Mutations in a minibinder against CheY

The target is the chemotaxis protein CheY from Thermodesulfobacteriota.

Target sequence: MTALAKKIRLLLVDDEDGYLEVLSKRLNKRNLNVTAINNGAEAIQALRKNDYDVAVVDLKMEDMDGIEVLKIFKKMDPSLEVIILTGHGSEQAAREGINMGAFDYLTKPCDLKVLLERIEAAMQAKN

Starting binder sequence: SRRREREEREARRVGVLIIGEYKEDPDFANVSEEFINEMRAALYTDPEKLRRLVKIFLEKLRKQ

A model of the two together, with the target as the first chain:
Amino acid sequence: MTALAKKIRLLLVDDEDGYLEVLSKRLNKRNLNVTAINNGAEAIQALRKNDYDVAVVDLKMEDMDGIEVLKIFKKMDPSLEVIILTGHGSEQAAREGINMGAFDYLTKPCDLKVLLERIEAAMQAKN
Amino acid sequence: SRRREREEREARRVGVLIIGEYKEDPDFANVSEEFINEMRAALYTDPEKLRRLVKIFLEKLRKQ
């Protein structure tokens, strides 16, 4: 056995504090290790200080565009898999994120089961 | 206004997430089915009530 099952280290970035709080609590209950951050600048600092397996990044944040966060994340750690969350009417920007190296995109509000499936798929793609 | 519209969208997104999670885990934040039903009823029809219900839910969640 190479290692015991290890929690996926998830970097969750979304400037909607209520959504962030509920989502992170639910994901932690499902054996993820969630770092929840409500702006792009602090998310970049978090990646400088710690390692993460998967990031889930809101496309539209007040301080930074989620596409810009994606680009910075991929430059800092090319192995980090990024899932973009998008609101309705932002599908073109989400497809641009895929072209910039995002693993996938999902529309908010998304079913938690679907989000978990995509996070696990992103983790498998790393290996 | 843009702020008001943003707050309404945020409350709706959180409300949808809460309602969905209650079906999977009713013990999620010690809220009743009646509370969830009120939230569901307000989801697209009463933004002020929805924001109040979401605020109450988040306060209960934090006290767990």
């Amino acid at each position: 056995m190479t290692a015991l099952a290890k929690k996926i280290r998830l970097l969750l970035v979304d400037d909607e504090d209520g959504y962030l709080e509920v989502l992170s609590k639910r994901l932690n209950k499902r054996n993820l290790n969630v770092t929840a951050i409500n702006n792009g600048a602090e998310a970049i600092q978090a990646l400088r200080k710690n390692d993460y397996d998967v990031a889930v990044v809101d496309l539209k944040m007040e301080d930074m565009d989620g596409i810009e966060v994606l680009k910075i994340f991929k430059k800092m750690d090319p192995s980090l898999e990024v899932i973009i969350l998008t609101g309705h009417g932002s599908e073109q920007a989400a497809r641009e994120g895929i072209n910039m190296g995002a693993f996938d995109y999902l529309t908010k509000p998304c079913d938690l089961k679907v989000l978990l499936e995509r996070i696990e798929a992103a983790m498998q793609a790393k290996n | 206004s843009r702020r008001r519209e943003r707050e309404e969208r945020e409350a709706r997104r959180v409300g949808v997430l809460i309602i969905g999670e209650y079906k999977e885990d009713p013990d999620f934040a010690n809220v009743s089915e009646e509370f969830i039903n009120e939230m569901r009823a307000a989801l697209y029809t009463d933004p002020e009530k929805l924001r109040r219900l979401v605020k109450i839910f988040l306060e209960k969640l934090r006290k767990q």

All structures and binding effects described here are computed predictions, and none is an experimental measurement.

The first variant has histidine in place of the binder's Arg13, and its predicted affinity is much higher. The arginine forms a salt bridge with CheY's Glu16 but also brings its positive charge close to CheY's Lys108. Histidine holds on to Glu16 through a hydrogen bond and settles against the target's Tyr19, Gly87, Lys108 and Pro109. A compact, mostly neutral ring probably suits a site flanked by both charges. This variant becomes the template, the design on which further mutations are made.

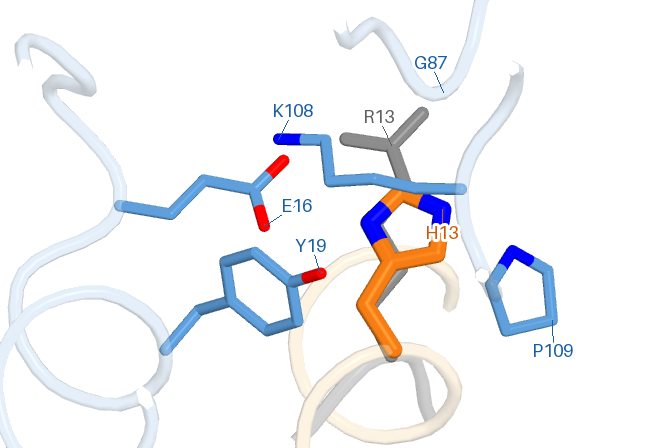
Histidine (orange) in place of binder Arg13 (gray), with target Glu16, Tyr19, Gly87, Lys108 and Pro109 in blue. In every panel, a dashed line is a polar contact in that particular model; the discussion ignores those that don't recur across predictions.

With asparagine in place of Ser1, glutamate in place of Arg9 and aspartate in place of His13, the binder is predicted to bind more weakly. Aspartate trades the histidine's hydrogen bond for a like charge beside CheY's Glu16 and no longer reaches the target's Gly87 or Pro109. Binder position 9 loses its hydrogen bond to CheY's His88, while position 1 has no lasting contact either way. Either new acid could be responsible, and the template is kept.

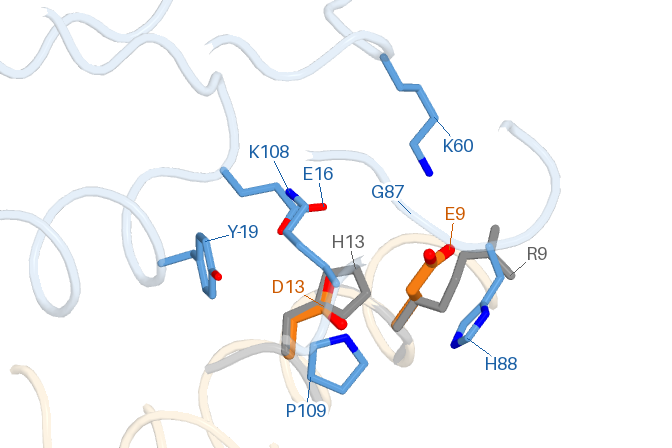
Aspartate in place of binder His13 and glutamate in place of Arg9, near target Glu16, Tyr19, His88 and Lys108.

Proline in place of the binder's Arg2 leaves predicted affinity essentially unchanged. Neither residue engages CheY steadily, and proline is generally tolerated at the very start of a helix. The mutation is not carried forward.

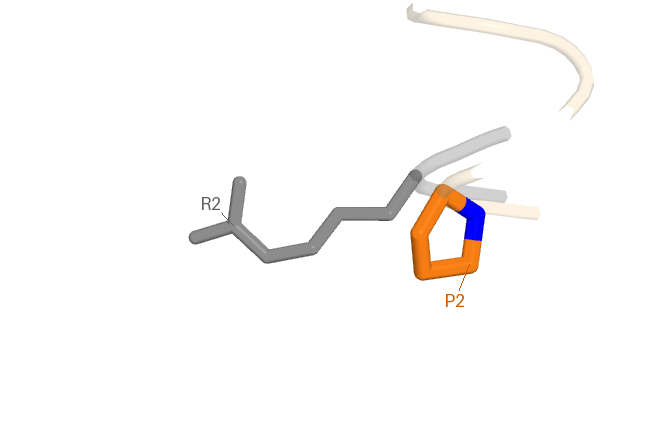
Proline in place of binder Arg2, with no target residue near enough to show.

Arginine in place of Glu10, serine in place of Val14 and aspartate in place of Glu21 give a binder whose predicted affinity is much lower. In the template, Glu10 lies against CheY's Glu16, Val14 covers CheY's Gly18 and Tyr19, and Glu21 pairs with CheY's Arg26 and Arg30. The variant cannot be placed reliably on the target, so there are no new contacts to interpret. Lost hydrophobic cover and a shorter reach to the arginines are plausible costs, but remain guesses.

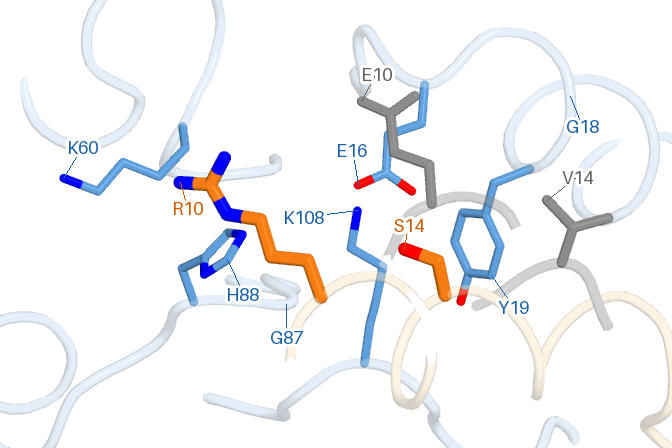
Arginine in place of binder Glu10 and serine in place of Val14, overlaid on the template's pose beside target Glu16, Gly18 and Tyr19.

The next variant carries glutamate in place of Arg3, isoleucine in place of Arg51 and phenylalanine in place of Leu61, and is predicted to bind more weakly. The leucine touches CheY's Lys25, whereas the ring also extends over the target's Glu21 and Val22. The other two positions make no stable contact before or after. Binder Arg9 loses its packing against CheY's His88, but the contacts do not clearly explain the decline. The template stands.

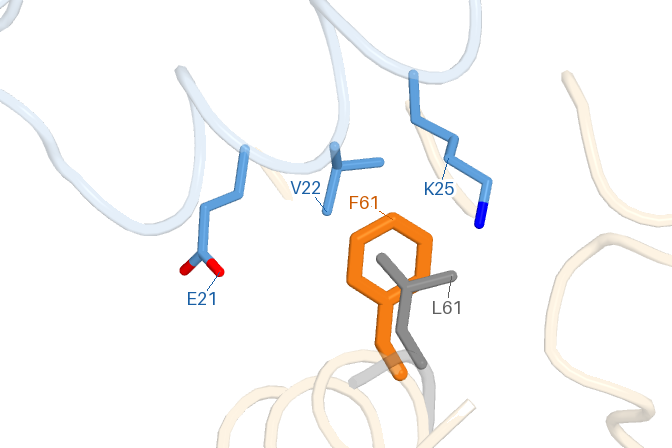
Phenylalanine in place of binder Leu61, with target Glu21, Val22 and Lys25.

Predicted affinity is much lower when the binder has leucine in place of Arg9, phenylalanine in place of Leu58 and tryptophan in place of Arg62. Position 9 gives up its hydrogen bond to CheY's His88, and at position 62 the salt bridge to CheY's Glu21 becomes a hydrogen bond. Both new rings lean on the target's Val22, while binder Phe28 loses that residue and binder Leu61 loses the target's Lys25. The added bulk may be displacing useful contacts.

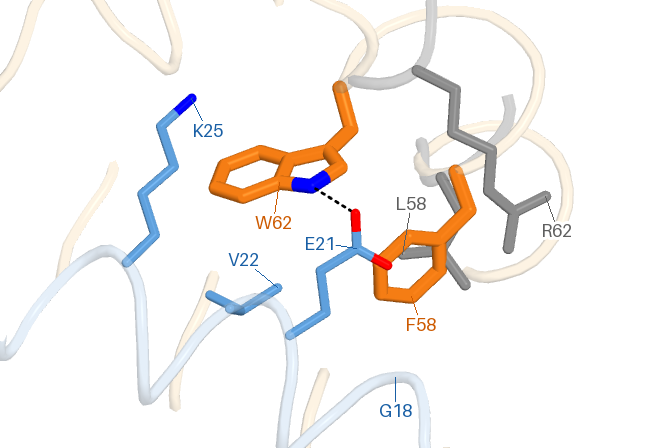
Tryptophan in place of binder Arg62 and phenylalanine in place of Leu58, with the template overlaid on the new pose near target Gly18, Glu21, Val22 and Lys25.

A variant with aspartate in place of Glu10, phenylalanine in place of Asn30 and phenylalanine in place of Leu61 is predicted to bind more tightly. The glutamate sits near two CheY acids, Asp15 and Glu16. The shorter aspartate remains near Glu16 but hydrogen bonds to the backbone of the target's Asp17, Gly18 and Tyr19. These residues begin a helix, where exposed amide groups welcome a carboxylate.

That capping is the likeliest source of the gain, although it is not tested alone. Binder Phe61 also adds contact with CheY's Val22 and a backbone hydrogen bond to its Lys25, and binder Arg9 now pairs with the target's Glu16. Position 30 stays out of the interface. All three mutations enter the template.

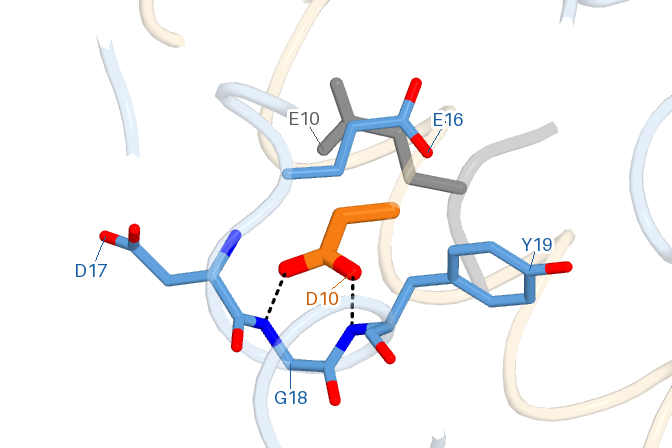
Aspartate in place of binder Glu10, with target Glu16, Asp17, Gly18 and Tyr19.

With glutamine in place of His13, isoleucine in place of Val14 and tryptophan in place of Asp27, the binder's predicted affinity is much lower. Asp27 in the template forms salt bridges with CheY's Arg26, Lys29 and Arg30, whereas tryptophan merely rests against Arg26. Glutamine hydrogen bonds to the target's Lys108 instead of Glu16, and isoleucine keeps the valine's partners. The pose also shifts, and binder Asp10 loses its bond to the backbone of CheY's Asp17. The lost charge pairing is a reasonable suspect among several, and none of these mutations is kept.

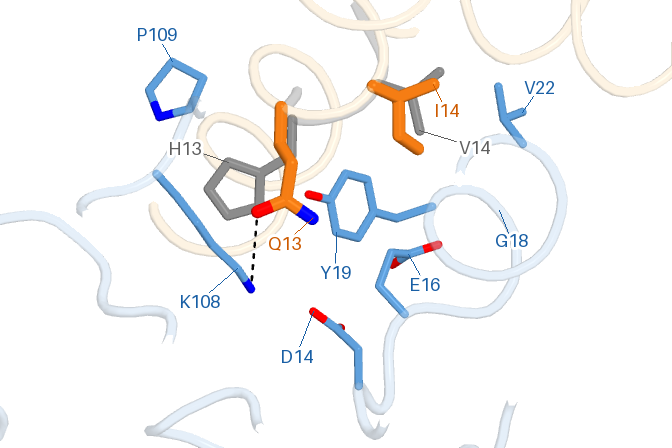
Glutamine in place of binder His13 and isoleucine in place of Val14, near target Glu16, Gly18, Tyr19 and Lys108.

Alanine in place of Val16, glutamine in place of Leu17 and valine in place of Ile18 yield a binder with higher predicted affinity. In the template, the leucine only lies against CheY's Pro109. Glutamine retains that contact and adds hydrogen bonds to the target's Tyr19 and the backbone of its Cys110. Alanine still touches Pro109, and binder position 18 has no steady partner in either form. Nearby, binder Glu21 gains a hydrogen bond to the backbone of CheY's Leu112. The new polar contacts probably account for the improvement, but the three mutations arrive together and all join the template.

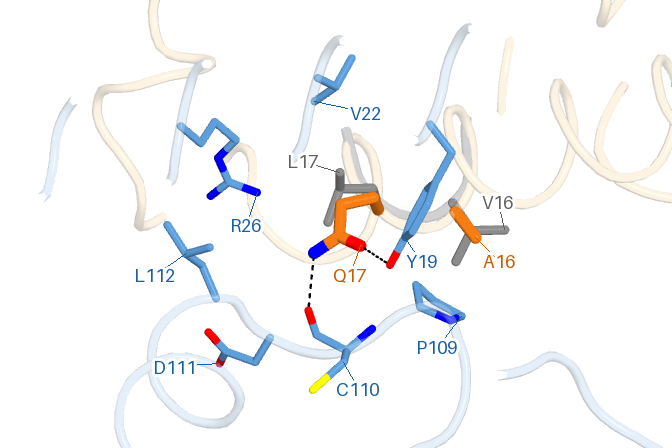
Glutamine in place of binder Leu17 and alanine in place of Val16, with target Tyr19, Pro109, Cys110 and Leu112.

The binder is predicted to bind much more weakly with phenylalanine in place of Arg6, methionine in place of Phe61 and tyrosine in place of Arg62. Methionine preserves the ring's contacts with CheY's Val22, Lys25 and Arg26. The aromatic replacements, however, remove the salt bridges from binder position 6 to CheY's Glu62 and from binder position 62 to CheY's Glu21. This suggests that positive charge matters at one or both sites, and the template keeps its arginines.

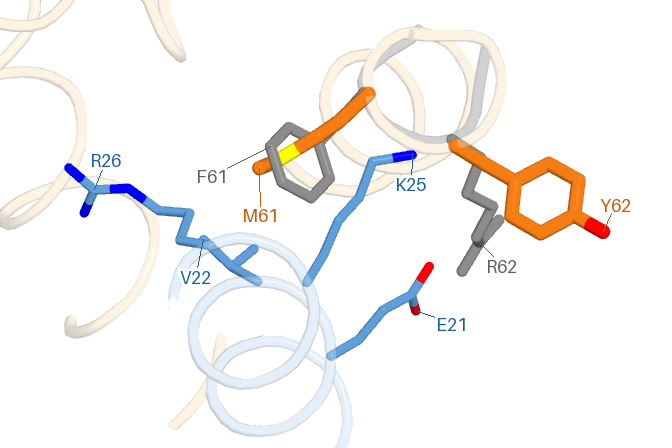
Methionine in place of binder Phe61 and tyrosine in place of Arg62, with target Glu21, Val22, Lys25 and Arg26.

Asparagine in place of the binder's Phe28, as a single mutation, makes predicted affinity much lower. The phenylalanine reaches from a loop onto CheY's Val22 and Arg26, while asparagine finds no lasting contact. The effect spreads, as binder Gln17 comes off the target's Pro109 and binder Glu21 loses the backbone of the target's Leu112. The ring appears to be a hydrophobic anchor that also helps seat the neighboring helix.

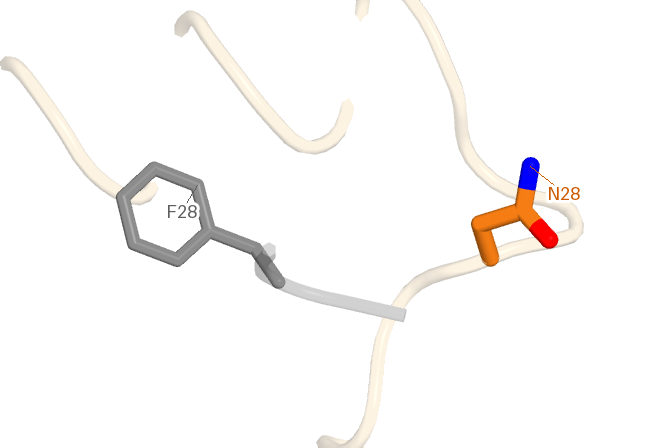
Asparagine in place of binder Phe28, with the template overlaid on the new pose and no target residue near enough to show.

Another variant combines asparagine in place of Arg6, tyrosine in place of Ala16 and arginine in place of Glu21, and is predicted to bind much more weakly. Asparagine exchanges the salt bridge with CheY's Glu62 for hydrogen bonds to its Asp15, and tyrosine touches the target's Pro109 as alanine does. The new arginine pairs with CheY's Asp111 but gives up the glutamate's links to the target's Arg26 and Leu112. Binder Gln17 also loses its bond to CheY's Tyr19. Either the charge reversal or the tyrosine's bulk could be upsetting this corner of the interface.

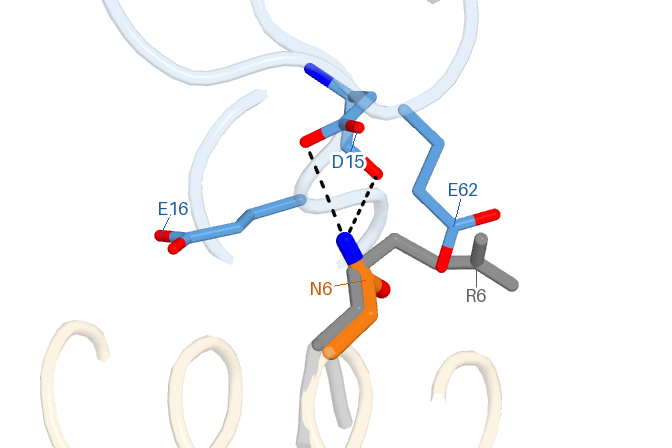
Asparagine in place of binder Arg6, with target Asp15, Glu16 and Glu62.

Predicted affinity is lower for a binder with glutamate in place of Arg6, glutamine in place of Asp27 and methionine in place of Leu58. Position 6 now presents a like charge to CheY's Glu62. Glutamine lies along the target's Arg26 and Lys29 without the aspartate's salt bridges. Methionine makes fuller contact than leucine with CheY's Gly18, Glu21 and Val22, but this apparently does not make up for the poorer charge match. The template is unchanged.

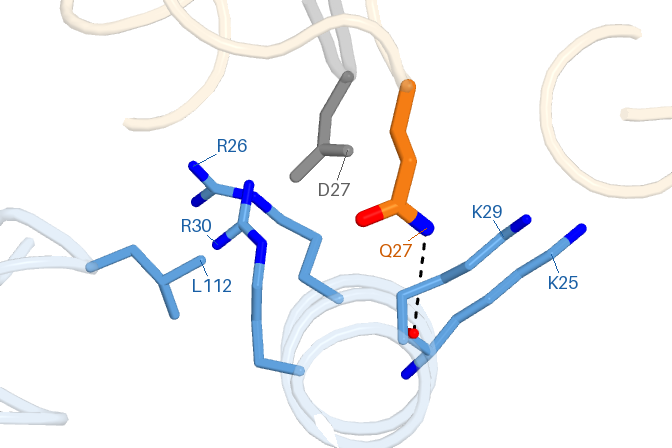
Glutamine in place of binder Asp27, near target Arg26, Lys29 and Arg30.

On its own, asparagine in place of the binder's Arg6 leaves predicted affinity about level. Hydrogen bonds to the side chain and backbone of CheY's Asp15 seem to compensate for the lost salt bridge to its Glu62. The large drop in the earlier variant containing this asparagine therefore points to the mutations at binder positions 16 and 21. The template retains Arg6.

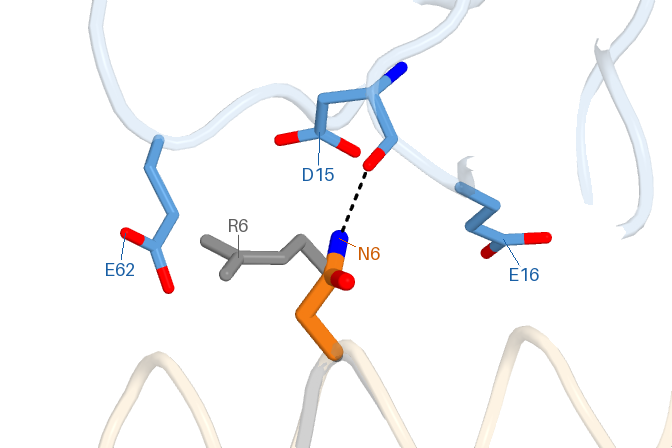
Asparagine in place of binder Arg6 as a lone mutation, beside target Asp15, Glu16 and Glu62.

With phenylalanine in place of Arg3, tyrosine in place of Arg6 and tryptophan in place of Phe57, the binder is predicted to bind more weakly. Tyrosine hydrogen bonds to CheY's Asp15 and Asp17, and tryptophan meets the target's Val22 more fully than phenylalanine does. Against that, CheY's Glu62 loses both its salt bridge with binder Arg6 and a glancing contact with binder Arg3. Removing two positive charges near an acidic patch may be the cost, though the contacts alone do not settle it.

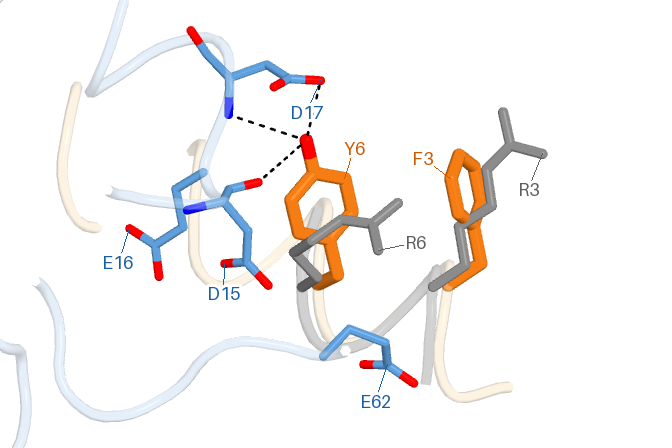
Tyrosine in place of binder Arg6 and phenylalanine in place of Arg3, with target Asp15, Glu16, Asp17 and Glu62.

Lysine in place of the binder's Arg6 makes no appreciable difference to predicted affinity. It reproduces the packing against CheY's Asp15 and Glu62 and the salt bridge to the latter, so arginine's particular shape seems unnecessary here. The mutation is not adopted.

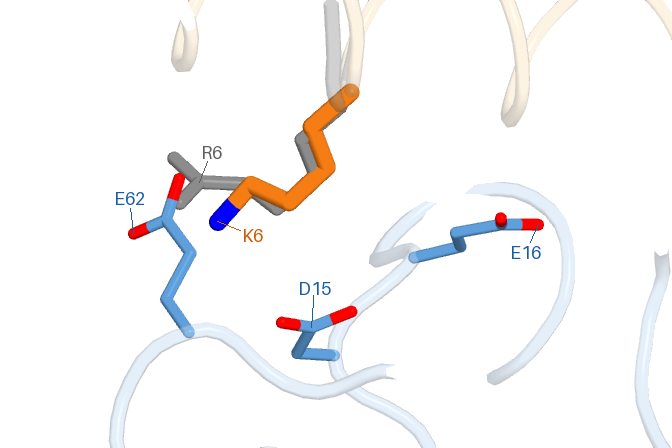
Lysine in place of binder Arg6, with target Asp15, Glu16 and Glu62.

Leucine in place of the binder's Glu21 lowers predicted affinity. It relieves the like-charge approach to CheY's Asp111 and rests against that residue, but it cannot pair with the target's Arg26 or hydrogen bond to the backbone of its Leu112. Binder Gln17 also loses its bonds to CheY's Tyr19 and Cys110, and binder Asp25 its salt bridge to CheY's Arg30. The glutamate seems to support a polar network worth more than the repulsion it brings.

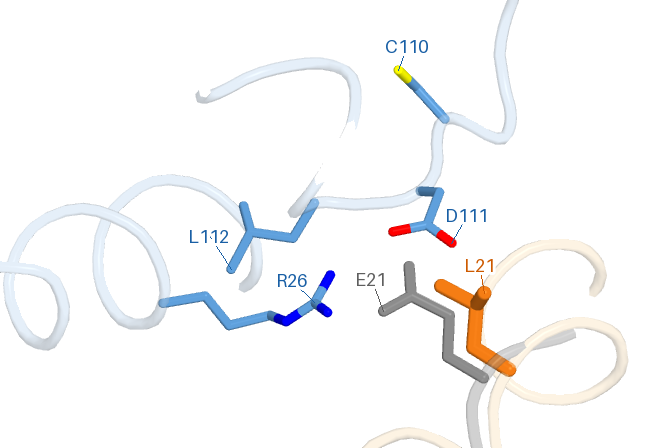
Leucine in place of binder Glu21, with target Arg26, Cys110, Asp111 and Leu112.

The best design overall is thus the template carrying Asp10, His13, Ala16, Gln17, Val18, Phe30 and Phe61. It is predicted to bind much more tightly than the starting binder, and its interface is modelled with confidence.

Final binder sequence: SRRREREERDARHVGAQVIGEYKEDPDFAFVSEEFINEMRAALYTDPEKLRRLVKIFLEKFRKQ

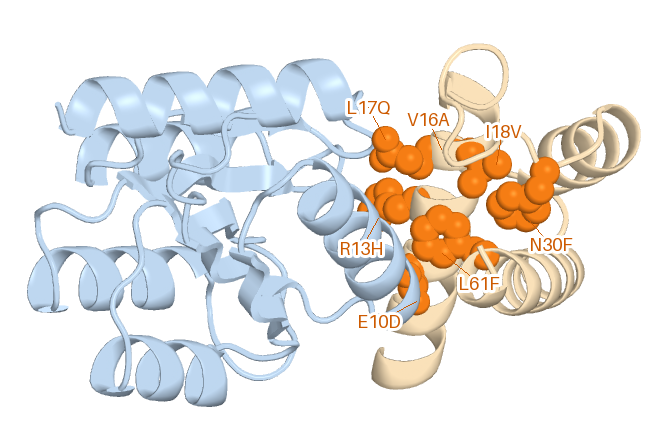
The final complex, with CheY in pale blue, the binder in pale orange and the side chains that differ from the start as orange spheres.

Along the binder's first helix, the predictions favor polar side chains that fit their hydrogen-bonding partners closely. The clearest case is histidine at position 13, between CheY's Glu16 and Lys108. Aspartate at 10 caps a target helix, and glutamine at 17 reaches the target's Tyr19 and Cys110, though the evidence for both comes from combined mutations. Glutamate at 21 links CheY's Arg26 and Leu112, while small nonpolar residues at 14 and 16 cover the target's Gly18, Tyr19 and Pro109.

Elsewhere, the predictions favor phenylalanine at binder position 28 over CheY's Val22 and Arg26, with Phe61 packing alongside in the best design. They also favor matching charges: acids at 25 and 27 facing the target's Arg26, Lys29 and Arg30, and arginines at 9 and 62 facing its Glu16 and Glu21. Binder position 6 accepts arginine, lysine or asparagine. The changes to avoid are a small polar residue at 28, loss of the acid at 21 and, judging from combined mutations, new acids beside CheY's acidic loops or bulky aromatics that displace salt bridges.